How can a binder cover a patch of greasy side chains when charged groups stand all around it? That is the problem posed by this target, a DUF4351 domain-containing protein from Oceanospirillales, whose sequence here may represent a single domain. Its helices offer leucines and methionines among glutamates, lysines and an arginine, so a partner has to accommodate both shape and charge.

Target sequence: MAGLAERLRTEGIQQGMQQGMQQGMQQGMQQGMQQGMQQGRQHEAQNMLRKLLMLKFGELPSWADTQIEAASIEQLENWMEGILSANTLEALIEPIQ

The starting design is a helical minibinder of 91 residues: DAAIAALLFNPEFRKSLSPEVLEKLIKFVKAEEDGDVTIDTLLEVLEALLNQMIDIMRNGGDDDDDDDDDDIINNLYDLIKFFFDIIKKKQ

Computed backbone of the complex, before any changes:
């Protein structure tokens, strides 16, 4: 019986880990330690929030991408906390225009 | 099915889980064995998984084990997707 852990290890985790680690380490070293680490944290939060929102709401409109790109790490995390309770994307992320 | 129960027998998998996630996964496994999985049980697991993911993102980046945190976050995402898929099938 193939378990979820076995599938996660062979199909998703190894590929995502290998590519993410190589690209993150190379870009961080090239751009400088402190700037790369701060930008990397925000970029990862944005990417994870997009993935979670797409799981629940489907493809994101351009106004949502604009909001996610402008958001602080704290706001991104607060939106993640609200995903399960929000009935619509607009209820969770207030559109600007 | 028994996929989550099998994961819970793996000590390294269990160690990677917050106490809240472990509690909710055990509750889910018992409900699955009894044939009594509800939407509320599934949402409780999802909430615990999201809370752990957010906690790691808030507290990560301070030590040499950042790659391990990324692995845990990716594992949590895959579990979140798994439980979302179950909820979609029940609707």
């Amino acid at each position: 019986m193939a378990g979820l852990a076995e599938r996660l290890r062979t199909e998703g985790i190894q590929q995502g880990m290998q590519q993410g680690m190589q690209q993150g380490m190379q870009q961080g070293m090239q751009q400088g330690m402190q700037q790369g680490m701060q930008q990397g944290r925000q970029h990862e939060a944005q990417n994870m929030l997009r993935k979670l929102l797409m799981l629940k709401f489907g493809e994101l409109p351009s106004w949502a991408d604009t909001q996610i790109e402008a958001a602080s790490i704290e706001q991104l995390e607060n939106w993640m906390e609200g995903i399960l309770s929000a009935n619509t994307l607009e209820a969770l992320i207030e559109p600007i225009q | 099915d028994a996929a989550i129960a099998a994961l819970l027998f793996n000590p390294e998998f269990r160690k990677s889980l917050s106490p809240e996630v472990l509690e909710k996964l055990i509750k889910f496994v018992k409900a699955e064995e009894d044939g009594d999985v509800t939407i509320d049980t599934l949402l409780e697991v999802l909430e615990a998984l999201l809370n752990q993911m957010i906690d790691i993102m808030r507290n990560g980046g301070d030590d040499d084990d950042d790659d391990d945190d990324d692995d845990i976050i990716n594992n949590l995402y895959d579990l979140i997707k798994f439980f979302f898929d179950i909820i979609k099938k029940k609707q």

Nothing here has been measured in a laboratory; the structures and all effects on binding are a model's predictions. Each candidate makes one or two swaps in the running best and is compared with it.

The first candidate is I54F+D71Y. Ile54, on the binder's fourth helix, rests against the target's Met80 and Glu81, while Asp71, on the fifth, has no lasting contact with the target. Predicted affinity falls sharply, and the model cannot place the binder reliably. A rigid phenyl ring may be too bulky for the space at 54, though the two swaps cannot be judged separately.

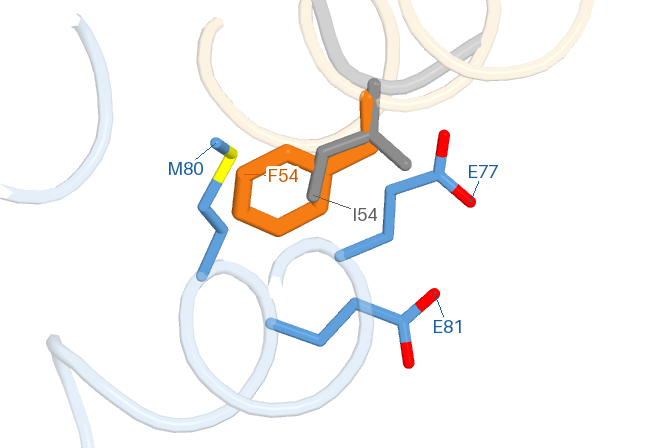
I54F laid onto the earlier pose near target Glu77, Met80 and Glu81, with the old side chain gray, the new one orange and target residues blue. In every panel, a dashed line is a polar contact in that particular model; the text goes by what most predictions agree on, which may be fewer bonds.

In M57L+N75Y, the binder's Met57 starts out touching target Ala45 and Met80, and its Asn75 has no regular partner. This candidate is predicted to bind more weakly. Leu57 keeps Met80, exchanges Ala45 for target Glu44 and makes a backbone hydrogen bond to target Arg41. Branched leucine may fit beside Ala45 less well than flexible methionine, although Tyr75, still without a steady contact, could contribute.

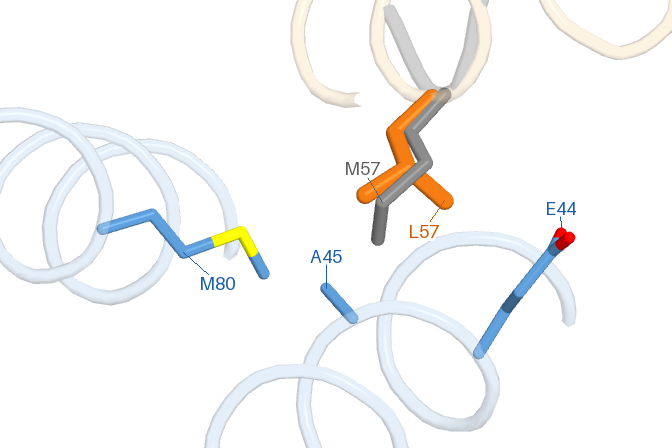
M57L with target Glu44, Ala45 and Met80, the old binder laid onto the new pose.

E47L+D67S removes two acidic groups from the binder. Glu47 only grazes the target's Leu84, and Asp67 makes no consistent contact. The pair is expected to hurt badly. No dependable bound arrangement emerges, and the sparse original contacts do not explain why.

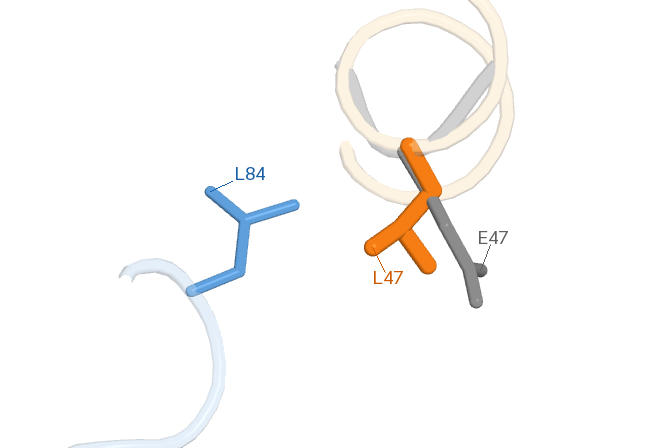
E47L laid onto the earlier pose beside target Leu84.

L50S changes a binder leucine that lies against the target's Leu52 and Leu84. The candidate scores far below the running best, with no convincing placement on the target. Serine is small and polar, so it probably leaves a gap and puts a hydroxyl among side chains that cannot hydrogen-bond to it.

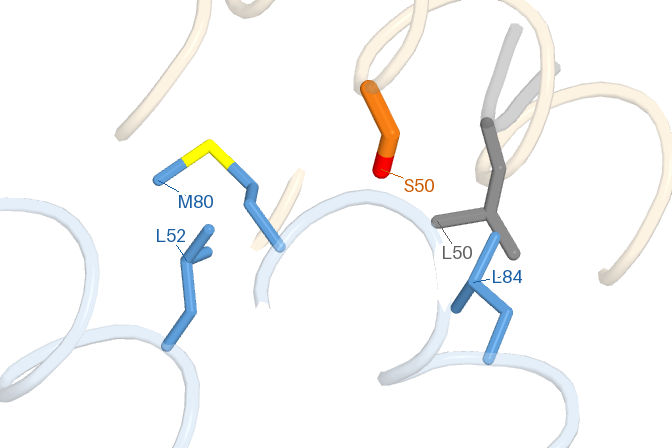
L50S with target Leu52, Met80 and Leu84.

L46I alters another binder residue that meets target Leu84. Predicted affinity rises, and this candidate becomes the running best. Ile46 still touches Leu84, but the binder shifts: its Glu47 now settles against Leu84, and its Arg58 hydrogen-bonds to target Asn78. Isoleucine has the same atoms as leucine but branches closer to the backbone, which may let the helix seat more snugly.

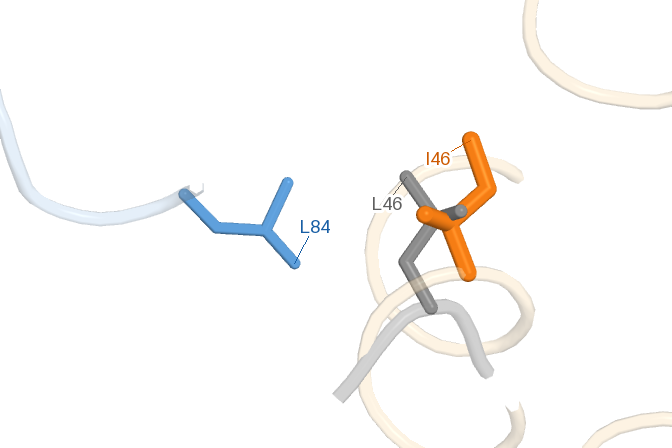
L46I beside target Leu84.

With Ile46 in place, M57L is tried alone, replacing the binder methionine that contacts target Ala45 and Met80. It is predicted to weaken binding greatly. Leu57 touches target Glu44, Met48 and Met80, and binder Arg58 loses its hydrogen bond to Asn78. Both Leu57 candidates give up Ala45, which suggests that methionine's long, unbranched chain reaches a spot that other contacts do not make up for.

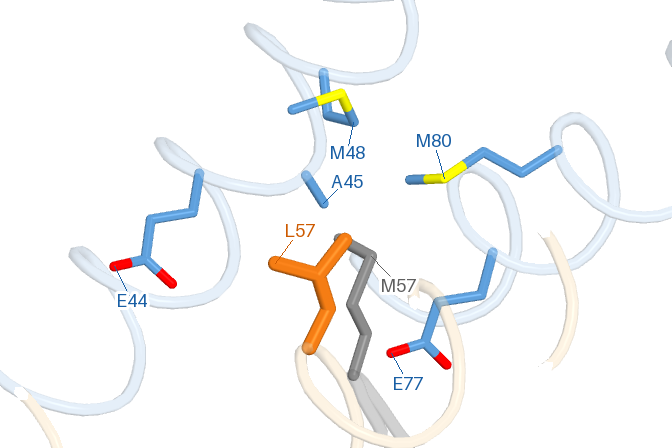
M57L among target Glu44, Ala45, Met48, Glu77 and Met80.

Next comes L50I+D71A. The binder's Leu50 sits against target Leu52 and Leu84, whereas its Asp71 has no persistent contact. The candidate is predicted to bind more tightly, and both swaps are carried forward. In a shifted pose, Ile50 keeps only Leu84, Ala71 gains no steady partner, and the hydrogen bond from binder Arg58 to target Asn78 disappears. These contacts do not explain the gain. Isoleucine may fit better, or alanine may stabilize the helix and ease repulsion in a very acidic stretch of the binder.

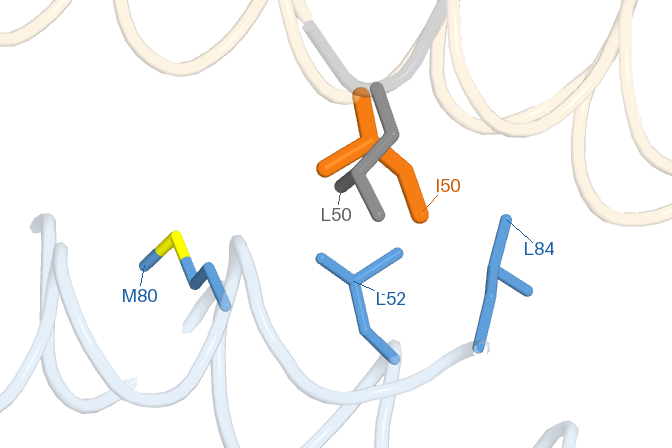
L50I with target Leu52, Met80 and Leu84.

Y77F takes the hydroxyl off the binder's Tyr77, a fifth-helix residue lying across target Met48, Lys51 and Leu55. Predicted affinity falls steeply. The binder moves, Phe77 retains only Lys51, and binder Met57 picks up target Glu77. The hydroxyl may help position the ring, although no specific hydrogen bond is identified for it.

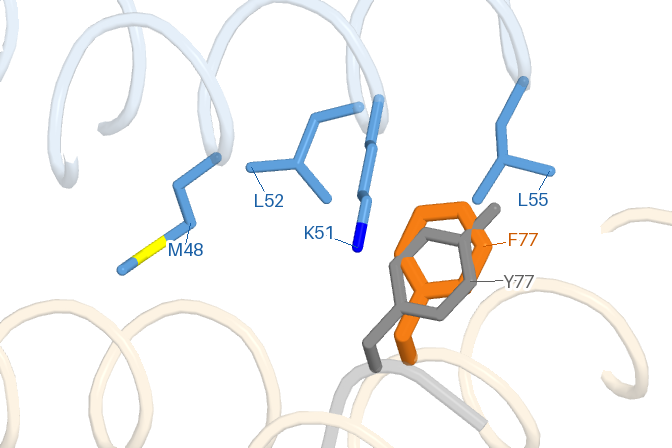
Y77F with target Met48, Lys51, Leu52 and Leu55.

E47D+F84Y shortens binder Glu47, which touches target Leu84, and adds a hydroxyl to binder Phe84, which touches target Leu55 and Lys56. This combination is predicted to bind much more weakly. Both new residues keep those partners, but the pose changes and binder Met57 loses target Ala45. Either swap might be disturbing the fit at a distance.

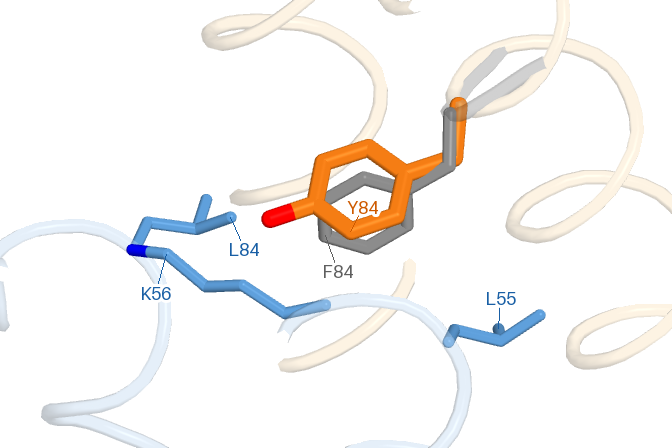
F84Y with target Leu55, Lys56 and Leu84, the old binder laid onto the new pose.

Y77D puts aspartate in place of the binder ring that covers target Met48, Lys51 and Leu55. The swap is expected to hurt severely, and the model finds no trustworthy complex. A carboxylate could in principle pair with Lys51, but it probably cannot repay the loss of a broad ring over methionine and leucine.

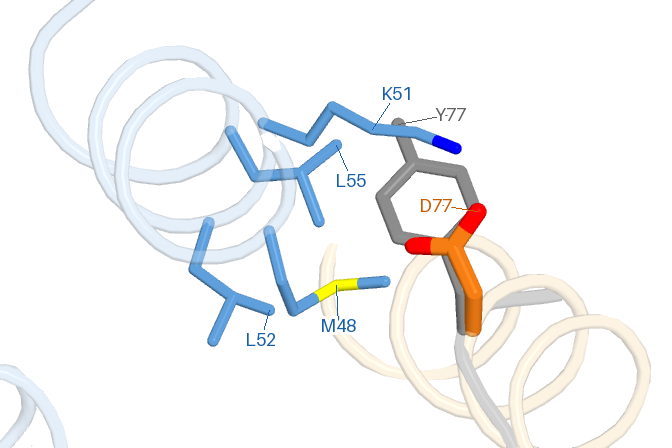
Y77D laid onto the earlier pose near target Met48, Lys51, Leu52 and Leu55.

I54L reshapes binder Ile54, which by now contacts target Glu77, Met80 and Glu81. It is predicted to strengthen binding and joins the running best. Leu54 has exactly the same partners, so the reason is likely subtle. Leucine may fit better against Met80 and the carbon stems of the glutamates, and it generally favors a helix more than isoleucine does.

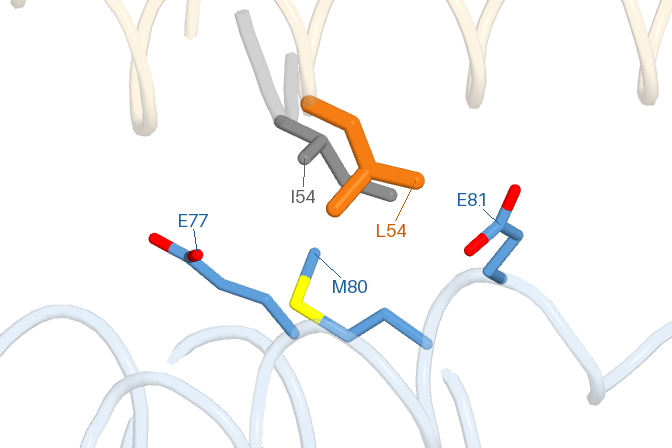
I54L with target Glu77, Met80 and Glu81.

Y77F is then made on this background, where binder Tyr77 reaches target Met48, Lys51, Leu52 and Leu55. The candidate scores far below the running best. Phe77 holds all of these except Met48, which binder Met57 now touches. As before, the ring loses Met48, hinting that tyrosine's full reach matters.

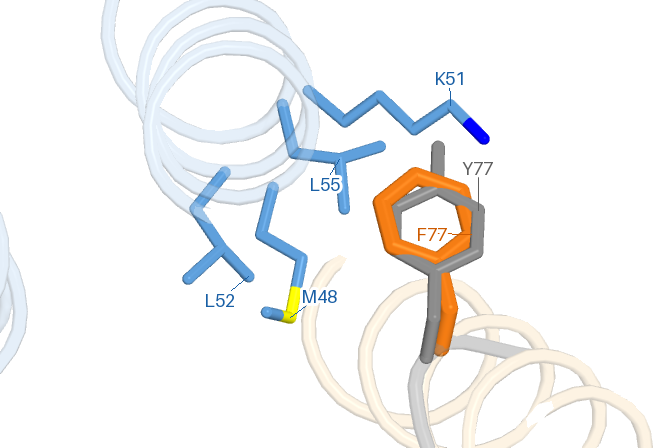
Y77F beside target Met48, Lys51, Leu52 and Leu55.

K81D reverses the charge of binder Lys81, which leans on target Leu55. A large fall in predicted affinity follows. Asp81 still meets Leu55, but the binder repositions: its Tyr77 leaves Leu55 and its Arg58 no longer lies against target Glu77, while its Ile50 gains target Leu52 and its Met57 gains Glu77. Lysine's long carbon chain probably serves as a nonpolar surface that aspartate cannot match, and the charge change may also matter.

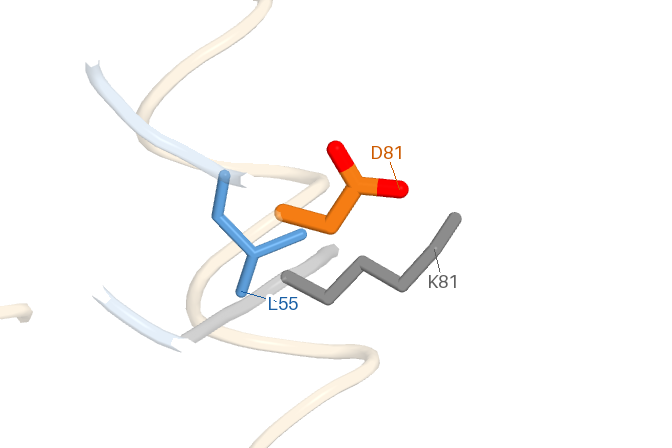
K81D beside target Leu55.

I73V+Y77F trims binder Ile73, which just brushes target Met48, and changes binder Tyr77, which spans target Met48, Lys51, Leu52 and Leu55. The pair is predicted to bind far more weakly. Val73 now rests on Met48, and Phe77 keeps everything but Leu55. Binder Ile50 also gains Leu52, and binder Met57 gains target Met48 and Glu77. These additions apparently do not compensate for losing the tyrosine, though the valine's own effect is unknown.

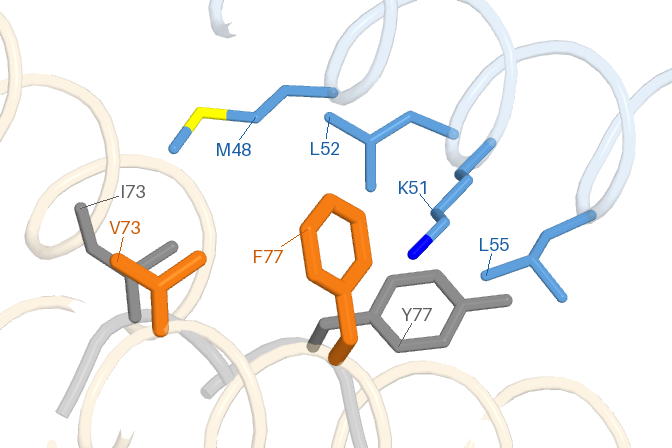
I73V+Y77F with target Met48, Lys51, Leu52 and Leu55.

L25T+Y77L changes Leu25, a residue of the binder's third helix with no stable target contact, along with Tyr77 over target Met48, Lys51, Leu52 and Leu55. Predicted affinity drops heavily. Leu77 touches only Lys51 and Leu52, although binder Met57 and Ile73 take up Met48 and Met57 adds target Glu77. Leucine seems too short to bridge Met48 and Leu55, and threonine could separately unsettle the binder's fold.

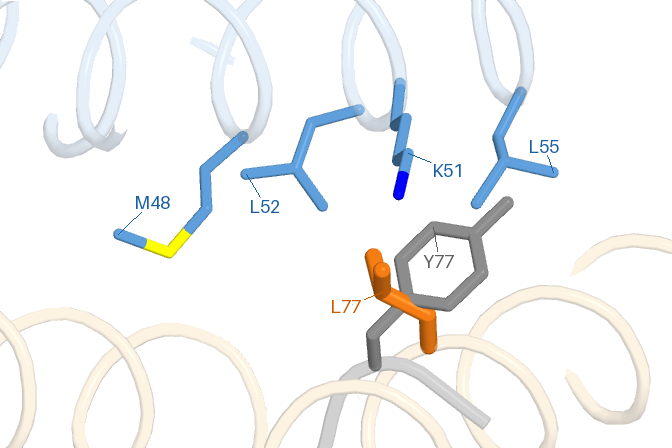
Y77L with target Met48, Lys51, Leu52 and Leu55.

E47D on its own shortens the binder glutamate next to target Leu84. Predicted affinity is essentially unchanged, and the running best keeps Glu47. Asp47 preserves the contact, so either length seems acceptable. This points to F84Y as the likelier cause of the loss with E47D+F84Y, although that candidate did not yet carry Leu54.

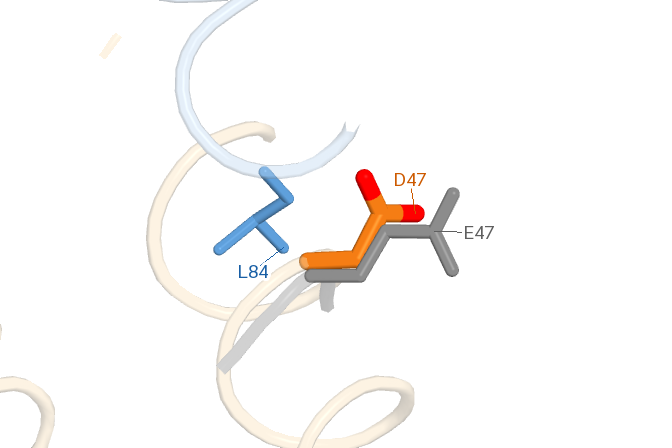
E47D beside target Leu84.

The best design overall is L46I+L50I+I54L+D71A. It is predicted to bind much more tightly than the start, and its interface is modelled with confidence.

Final sequence: DAAIAALLFNPEFRKSLSPEVLEKLIKFVKAEEDGDVTIDTLLEVIEALINQMLDIMRNGGDDDDDDDDDAIINNLYDLIKFFFDIIKKKQ

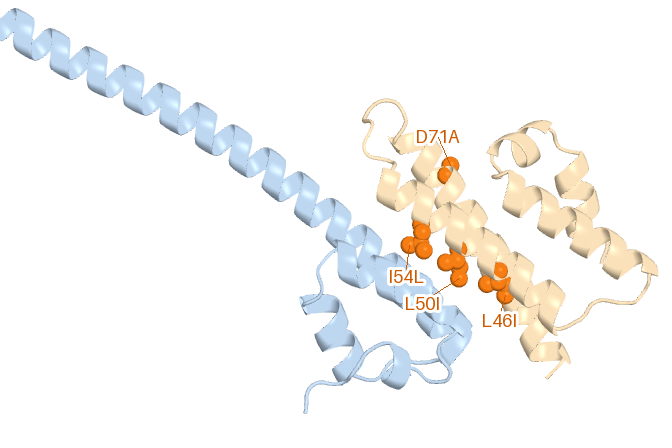
The whole final complex, with the target pale blue, the binder pale orange and the side chains that differ from the start shown as orange spheres.

Against this target, the predictions favor two binder helices bearing closely fitted, largely nonpolar side chains. On the fourth helix, Ile46 and Ile50 gather at target Leu84, with either glutamate or aspartate tolerated at 47. Leu54 and Met53 cover target Met80, Met53 also meets target Met48, and Met57 reaches target Ala45. Arg58 forms salt bridges with target Glu77 and Glu81. The predicted benefits of Ile46 and Leu54 are each isolated, whereas Ile50 and Ala71 are supported only as a pair.

On the fifth helix, the predictions favor tyrosine at 77, the only residue tried there that touches target Met48 and Leu55 at once. Around it, binder Ile80 covers target Leu52, while the long Lys81 and aromatic Phe84 lie against Leu55. The binder's Met53, Arg58 and Ile80 are never swapped, so their roles rest on modelled contacts alone.

The predictions argue against serine at binder position 50, leucine at 57, aspartate at 81, and phenylalanine, leucine or aspartate at 77. Phenylalanine at 54, leucine at 47 and tyrosine at 84 are suspect too, though each appears only alongside another swap. What they favor is modest reshaping of the aliphatic side chains facing target Met80 and Leu84, with the binder's Met57, Tyr77 and Lys81 left in place.